Shaping a minibinder for a bacterial CoA transferase subunit

A phenylalanine ends the chain of the target, a putative bacterial succinyl-CoA:3-ketoacid coenzyme A transferase subunit B. Its ring and a nearby methionine form a nonpolar patch at one side of the binding site. Elsewhere the site offers the edge of a beta strand, where a partner can pair backbone to backbone.

Target sequence: MIRAKKVNLTILGAMEVSENGDIANWKIPGKMVKGMGGAMDLVASADNIIVAMQHVNKAGESKLLPACTLPLTGVRCVKKIVTELAVLDVLPEGGFKLLERVPGVSVEEIKAATAGKLIIEGEIPEMVF

Starting binder, 63 residues: DNLFITVDFKKVDKSNADEVFENIIDIIAHYFREEDGSPGSDRLIEVIKTVIQRTFKEAFEDQ

Predicted complex (target, then binder):
């Protein structure tokens, strides 16, 4: 089997991600927006984006939201999200699909930590390191 | 500082893949450890490492 497409991988931190794939990271935009239509254009053109972020802030509030509250750095561009609790995909139709749970973390804990729509289909495997 | 890493897989091959991977993980680990005391930073680094390792494996299609 021959891989037909070379893929760029982009790994981003984020302050917020929404259930429709928007990303807010106001600490990045200054470097990503100059001269080329901004960080939003750059992120939208990337083939493969993984967002790595804390699931909740220090106050225990979700950073995975129905809608971002901070200025956006990307629109409908997030697919895979990796947190200290879980691995999730943002579905094209919207929603955070739970793919894997971190060992020791229950589905109930992930539900409580996620403010956006969480989609659970079948049994959620525990991640193996 | 902000986390932003781009990997161009056209420039990665079997001779440098391990070094590229380890450099990426070093950057990520440094980033999350510099974020003051966020709960679960060590666990987050482990999860990210596992997912990126899978991505590298898929990019080279080794079975």
């Amino acid at each position: 089997m021959i891989r037909a497409k070379k893929v760029n991988l982009t790994i981003l931190g984020a302050m917020e991600v929404s259930e429709n794939g928007d990303i807010a990271n106001w600490k990045i935009p200054g470097k990503m927006v100059k001269g080329m239509g901004g960080a939003m254009d750059l992120v939208a053109s990337a083939d493969n984006i993984i967002v790595a972020m804390q699931h909740v802030n220090k106050a225990g509030e979700s950073k995975l939201l129905p809608a971002c509250t901070l200025p956006l750095t990307g629109v409908r561009c997030v697919k895979k999200i990796v947190t200290e609790l879980a691995v999730l995909d943002v579905l094209p139709e919207g929603g955070f699909k739970l793919l894997e749970r971190v060992p020791g973390v229950s589905v109930e804990e992930i539900k409580a930590a996620t403010a956006g729509k969480l989609i659970i289909e079948g049994e959620i495997p525990e991640m193996v390191f | 500082d902000n986390l932003f890493i781009t990997v161009d897989f056209k420039k990665v091959d079997k001779s440098n893949a391990d070094e590229v991977f380890e450099n990426i993980i070093d950057i990520i680990a440094h980033y999350f450890r510099e974020e003051d005391g966020s709960p679960g930073s060590d666990r987050l680094i482990e999860v990210i490492k596992t997912v990126i390792q899978r991505t590298f494996k898929e990019a080279f299609e080794d079975q």

Every structure described here is computed, and every gain, loss or tie is likewise an estimate rather than a measurement.

The starting binder lays a strand along the target's, with Leu3, Ile5 and Val7 making backbone hydrogen bonds to target Gly13, Ile11 and Leu9. Its first helix sets Ile28 against target Ile11. From its second helix, Leu44, Val47, Ile48 and Val51 gather around target Val82, while Arg43, Glu46 and Val47 meet the terminal phenylalanine, target Phe129. Each step makes several swaps in the best binder so far, called the parent. Swapped residues always belong to the binder.

The first step puts leucine in place of Ile28, aspartate in place of Arg43, serine in place of Ala59 and arginine in place of Glu61, and scores far below the parent. Arg43 lies against target Val102 and Phe129 and hydrogen bonds to the backbone of Pro103. The short aspartate loses all of this and sits beside target Glu84, where like charges probably repel. Leu28 also retains little contact with target Ile11.

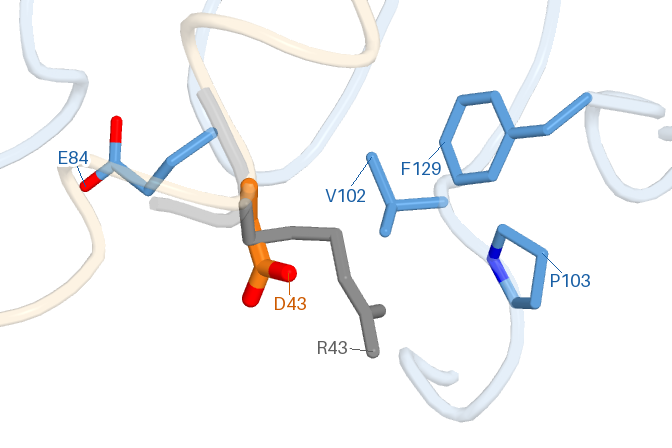
Aspartate (orange) in place of Arg43 (gray), with target Glu84, Val102, Pro103 and Phe129 in blue. Here and below, any dashes link polar atoms that lie close in one sampled model; a bond that most other predictions lack is treated as absent in the text.

With phenylalanine in place of both Leu3 and Glu61, asparagine in place of Asp8 and proline in place of Glu46, the design scores about level with the parent. Phe3 keeps the backbone bond to target Gly13 and reaches target Ile11, but binder Ile28 loses its hold there, so the changes may cancel. Pro46 still meets target Phe129. The parent is retained.

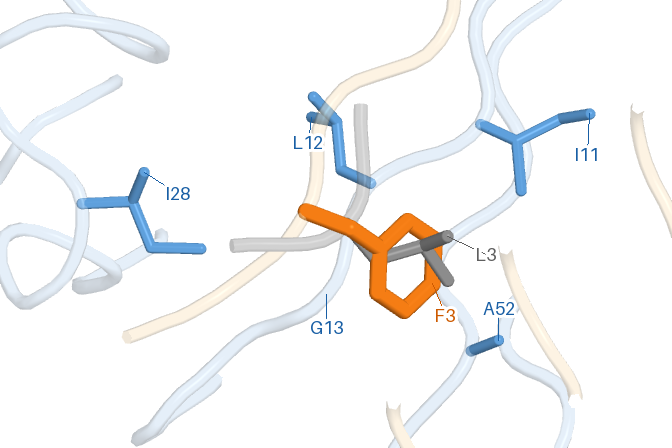
Phenylalanine in place of Leu3, near target Ile11, Leu12 and Gly13.

Valine in place of Ile28 and proline in place of Gly40 come out behind in the prediction. The shorter valine no longer reaches target Ile11, and Pro40 only grazes target Gln54. The binder shifts, bringing its Phe32 onto the target strand and breaking the backbone bond between its Leu3 and target Gly13. Either swap could cause the movement.

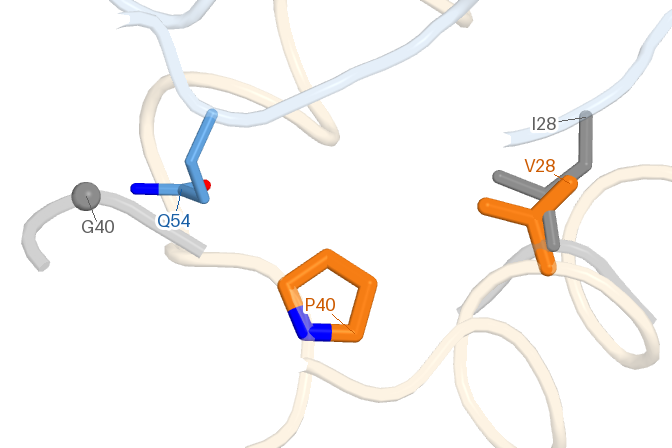
Proline in place of Gly40 and valine in place of Ile28, with target Gln54 and the old binder laid onto the new pose.

The next step has glutamine in place of Ser38, tyrosine in place of both Val47 and Glu61, and methionine in place of Ile48. It scores below the parent. Tyr47 keeps the valine's partners and extends to hydrogen bond with the backbone of target Arg101 and Val102, while Met48 adds target Ile11 and Ile50. These richer contacts do not explain the loss, though binder Arg43 leaves target Phe129, perhaps a sign of crowding.

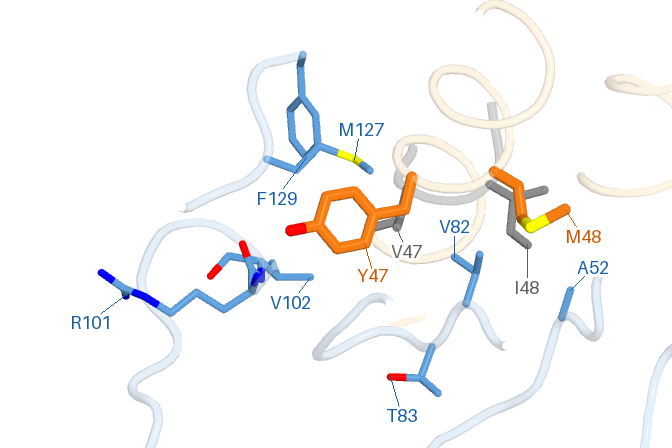
Tyrosine in place of Val47 and methionine in place of Ile48, among target Ala52, Val82, Arg101, Val102 and Phe129.

A design with methionine in place of Leu3, asparagine in place of Ile5, phenylalanine in place of Leu44 and leucine in place of Arg54 falls far behind in the prediction. No reliable bound arrangement emerges, so only the old contacts offer clues. In the parent, Ile5 covers target Ile11, Leu44 nestles between target Met53 and Thr83, and Arg54 forms a salt bridge with target Glu100. Adding polarity at the first, adding bulk at the second and removing charge at the third could each do harm.

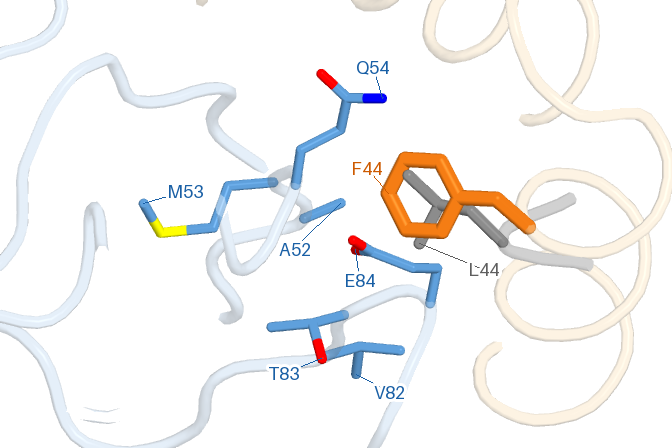
Phenylalanine in place of Leu44, with target Met53, Gln54, Val82, Thr83 and Glu84.

Alanine in place of Val47, together with valine in place of Thr50, scores above the parent. Ala47 gives up target Val82 but still touches Met127 and Phe129. Val50 has a methyl where threonine has a hydroxyl, and now meets target Phe129 as well as Met127. Compact nonpolar side chains plausibly let the helix settle against this greasy patch. Binder Glu58 also gains a salt bridge to target Lys6, and binder Phe9 a backbone bond to target Val7. Both swaps pass into the new parent.

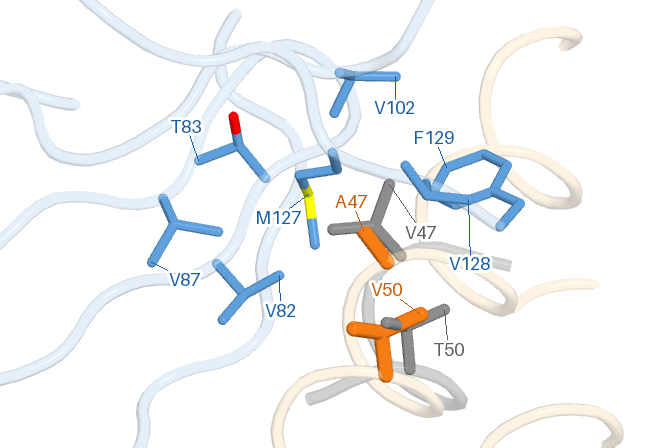
Alanine in place of Val47 and valine in place of Thr50, beside target Val82, Met127 and Phe129.

Tyrosine in place of Phe9, phenylalanine in place of Arg43, leucine in place of Ala47 and aspartate in place of Thr55 leave the design far below this parent. Tyr9 keeps the same partners, but Phe43 has no side-chain donor for the hydrogen bond to target Pro103. Leu47 adds bulk toward target Glu84 and Val102, and Asp55 abandons target Leu9 while gaining a salt bridge with Lys6. Any of these latter swaps may be costly.

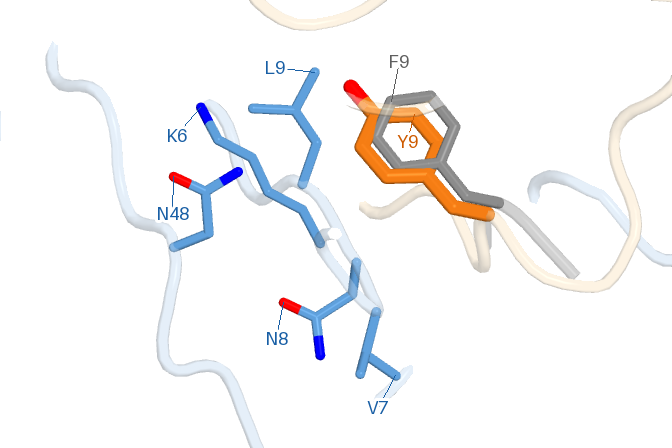
Tyrosine in place of Phe9, alongside target Lys6, Val7, Asn8 and Leu9.

Another step places leucine in place of Phe9, tryptophan in place of both Asn23 and His30, and arginine in place of Leu44, and comes out behind in the prediction. Neither tryptophan engages the target, and the new leucine keeps most of the old ring's contacts. Arg44 forms a salt bridge with target Glu84 but loses Met53, Gln54, Val82 and Thr83. A charge pair seems poor compensation for that snug fit.

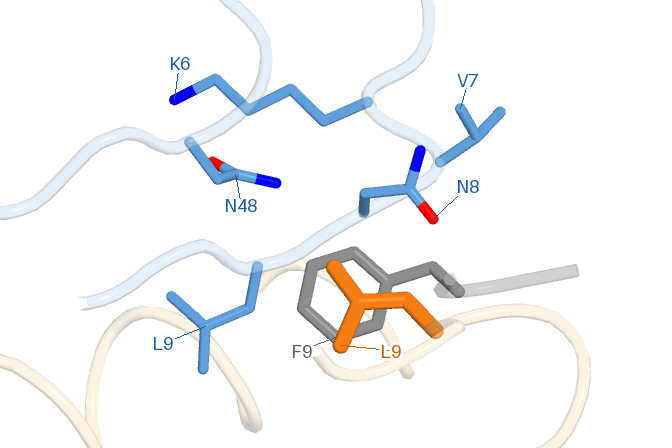
Leucine in place of Phe9, with the target stretch from Lys6 to Leu9.

Given valine in place of Phe4, histidine in place of Val7, methionine in place of Phe9 and serine in place of Lys11, the binder scores below the parent. Backbone bonds at its positions 7 and 9 survive, but side-chain contact thins. Val4 keeps target Leu12 while losing Thr10 and Leu42, and His7 no longer rests on target Leu9. Strand pairing appears to need nonpolar support.

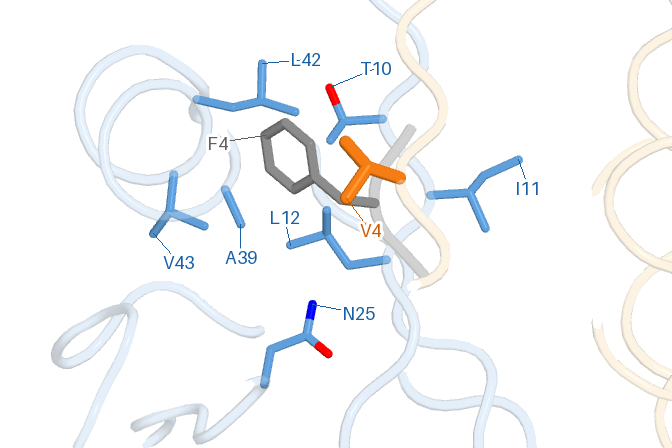
Valine in place of Phe4, near target Thr10, Leu12 and Leu42.

Next come tyrosine in place of both Val20 and Arg43, methionine in place of Ala47 and lysine in place of Arg54. The result is far behind in the prediction. Lys54 preserves the salt bridge to target Glu100, and Tyr20 stays clear of the target. Tyr43 loses the bond to target Pro103, while Met47 stretches toward target Ala86 and Val102. Again the arginine goes as position 47 grows, so their effects cannot be separated.

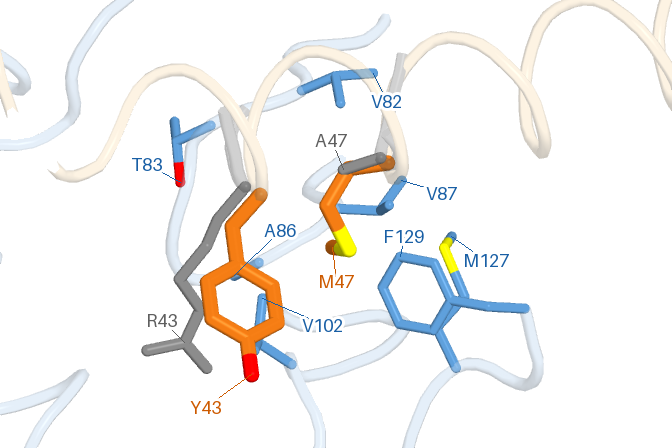
Methionine in place of Ala47 and tyrosine in place of Arg43, with target Ala86, Val102, Met127 and Phe129.

Valine in place of Ile27, methionine in place of Leu44, phenylalanine in place of Glu46 and serine in place of Ala59 score below the parent. Val27 picks up target Val33 and Phe46 adds target Pro103, but binder Ala47 loses target Phe129. Met44, though nonpolar, misses target Gln54 and Val82, which suggests that leucine's branched shape matters.

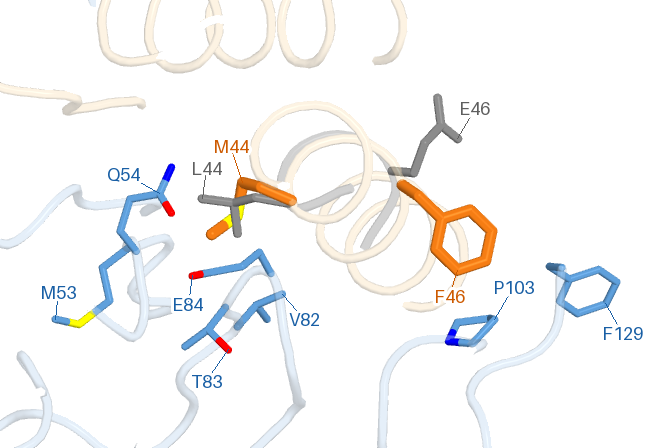
Methionine in place of Leu44 and phenylalanine in place of Glu46, among target Met53, Val82, Glu84, Pro103 and Phe129.

With aspartate in place of Lys10, glutamine in place of both Asn23 and Ala59, and serine in place of Gly40, the prediction is roughly a tie. The old side chains touch the target lightly or not at all, which may explain the tolerance. Ser40 gains contact with target Glu84, while binder Ile28 slips off target Ile11. None of the swaps is kept.

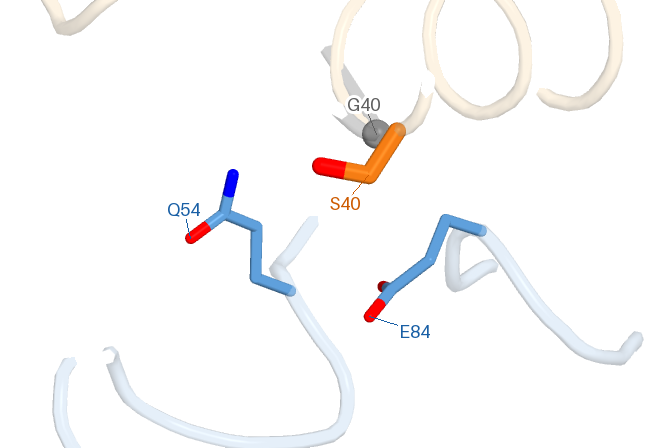
Serine in place of Gly40, beside target Gln54 and Glu84.

Proline in place of both Asn2 and Gly37, histidine in place of Phe4 and valine in place of Thr55 come out ahead in the prediction. Contacts explain little: Pro2 keeps only target Asn25, His4 keeps only target Leu12, and Pro37 has no lasting partner. The prolines may stiffen their loops, and valine may suit the nonpolar target Leu9 better than threonine does. All four swaps enter the new parent.

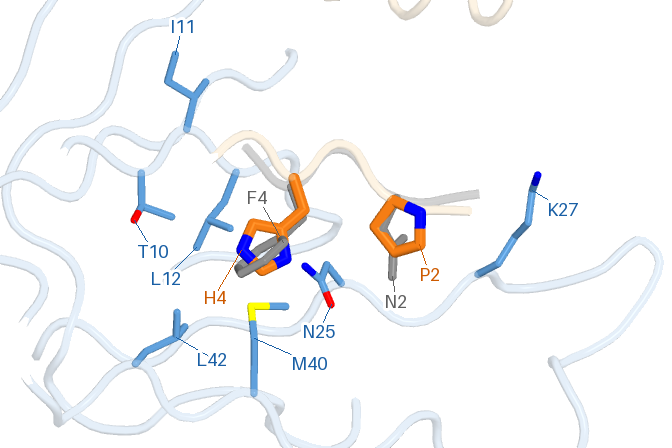
Histidine in place of Phe4 and proline in place of Asn2, with target Thr10, Leu12, Asn25 and Leu42.

The following step, with arginine in place of Pro2, glutamine in place of Phe9 and alanine in place of both Ile52 and Phe60, scores below that parent. Gln9 loses target Leu9 and the backbone pairing with target Val7, bonding to target Asn8 instead. Ala52 only brushes target Ile11, which binder Ile5 also leaves as the binder moves. Reduced nonpolar cover on the target strand is a likely cause.

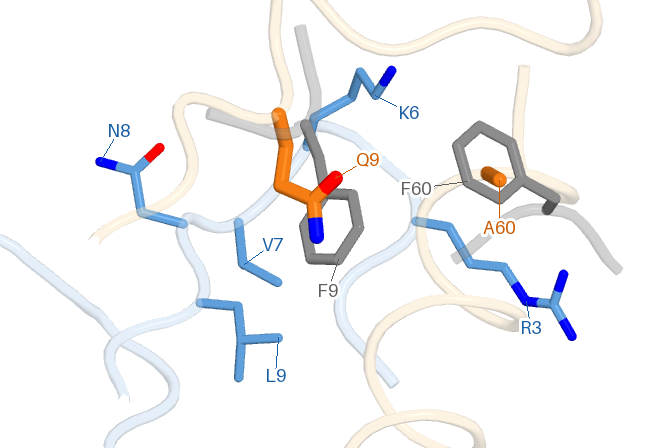
Glutamine in place of Phe9 and alanine in place of Phe60, near target Arg3, Val7, Asn8 and Leu9.

Asparagine in place of Pro2, phenylalanine in place of His4, valine in place of Ile28 and glutamine in place of Glu35 score about even with the parent, which stays. Phe4 recovers target Thr10 and Leu42, while Val28 again falls short of target Ile11. Since positions 2 and 4 revert without clear cost, the earlier gain may owe more to Pro37 or Val55, although the accompanying swaps blur the comparison.

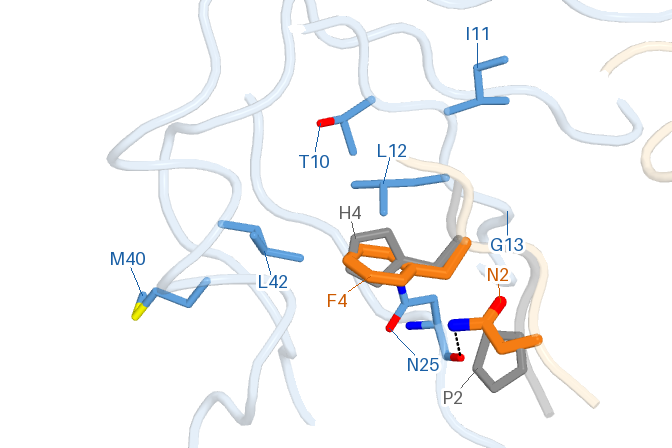
Phenylalanine in place of His4 and asparagine in place of Pro2, with target Thr10, Leu12, Asn25 and Leu42.

A binder carrying aspartate in place of Pro2, threonine in place of Asp8, isoleucine in place of Phe9 and valine in place of Ile52 comes out behind in the prediction. Its strand slides out of register. Binder position 9 pairs with target Leu9 instead of Val7, and binder Ile5 with target Gly13 instead of Ile11. Threonine and isoleucine both favor strands and may encourage this alternative pairing.

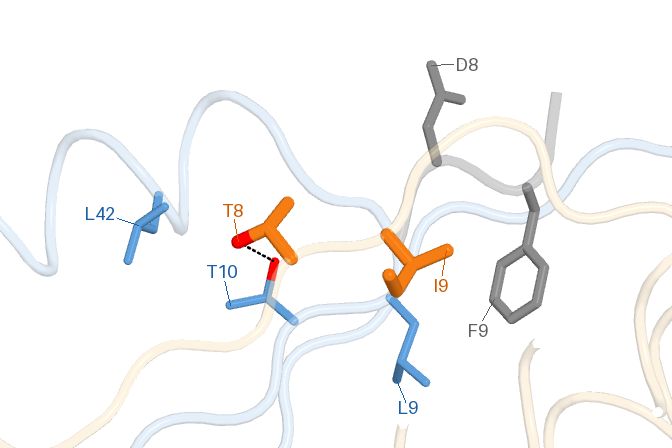
Isoleucine in place of Phe9 and threonine in place of Asp8, with target Leu9, Thr10 and Leu42 and the old binder laid onto the new pose.

Methionine in place of Ile48 and valine in place of Ile52 leave the prediction essentially unchanged, and neither is kept. Val52 largely withdraws from target Ile11, while the longer Met48 reaches target Ile11 and Ile50. One side chain may be filling the space that the other vacates.

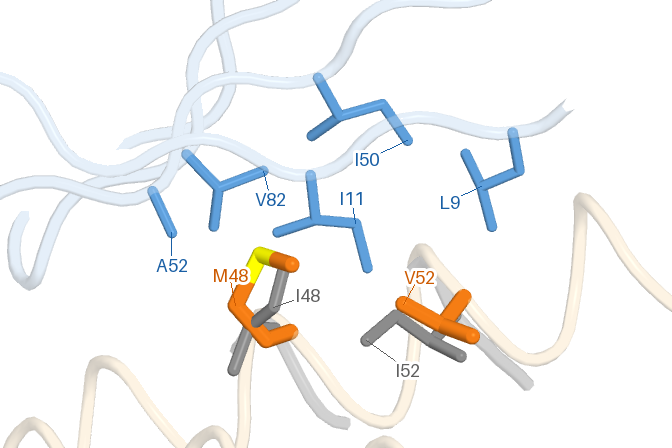
Methionine in place of Ile48 and valine in place of Ile52, among target Leu9, Ile11, Ile50, Ala52 and Val82.

The best design overall differs from the start by Pro2, His4, Pro37, Ala47, Val50 and Val55. It scores above the starting binder, and its interface is predicted with confidence.

Final sequence: DPLHITVDFKKVDKSNADEVFENIIDIIAHYFREEDPSPGSDRLIEAIKVVIQRVFKEAFEDQ

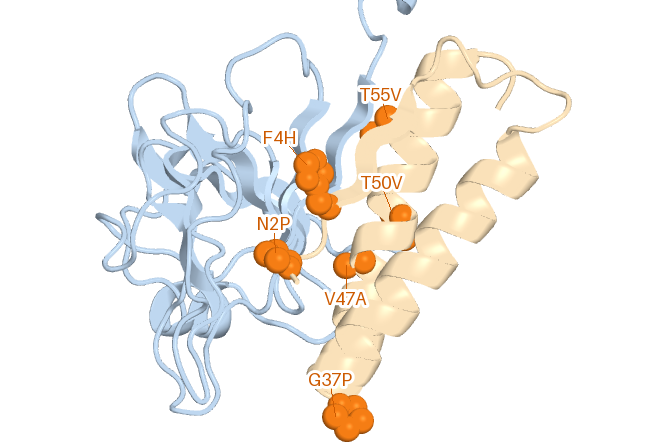
The whole final complex, with the target pale blue, the binder pale orange and the side chains that differ from the start as orange spheres.

For this target, the predictions favor a strand held in register by backbone bonds from binder positions 3, 5, 7 and 9. They also favor nonpolar cover, with binder Val7, Phe9 and Val55 over target Leu9, and binder Ile5 and Ile52 over target Ile11. On the second helix they favor branched Leu44 beside target Val82, Arg43 bonding to the backbone of target Pro103, and compact Ala47 and Val50 against target Met127 and Phe129. The best design also keeps a positive charge at position 54, opposite target Glu100. The changes to avoid are enlarging position 47 and replacing Phe9, Arg43 or Leu44. Every design that does so comes out behind in the prediction, although each carries other swaps that may share the blame.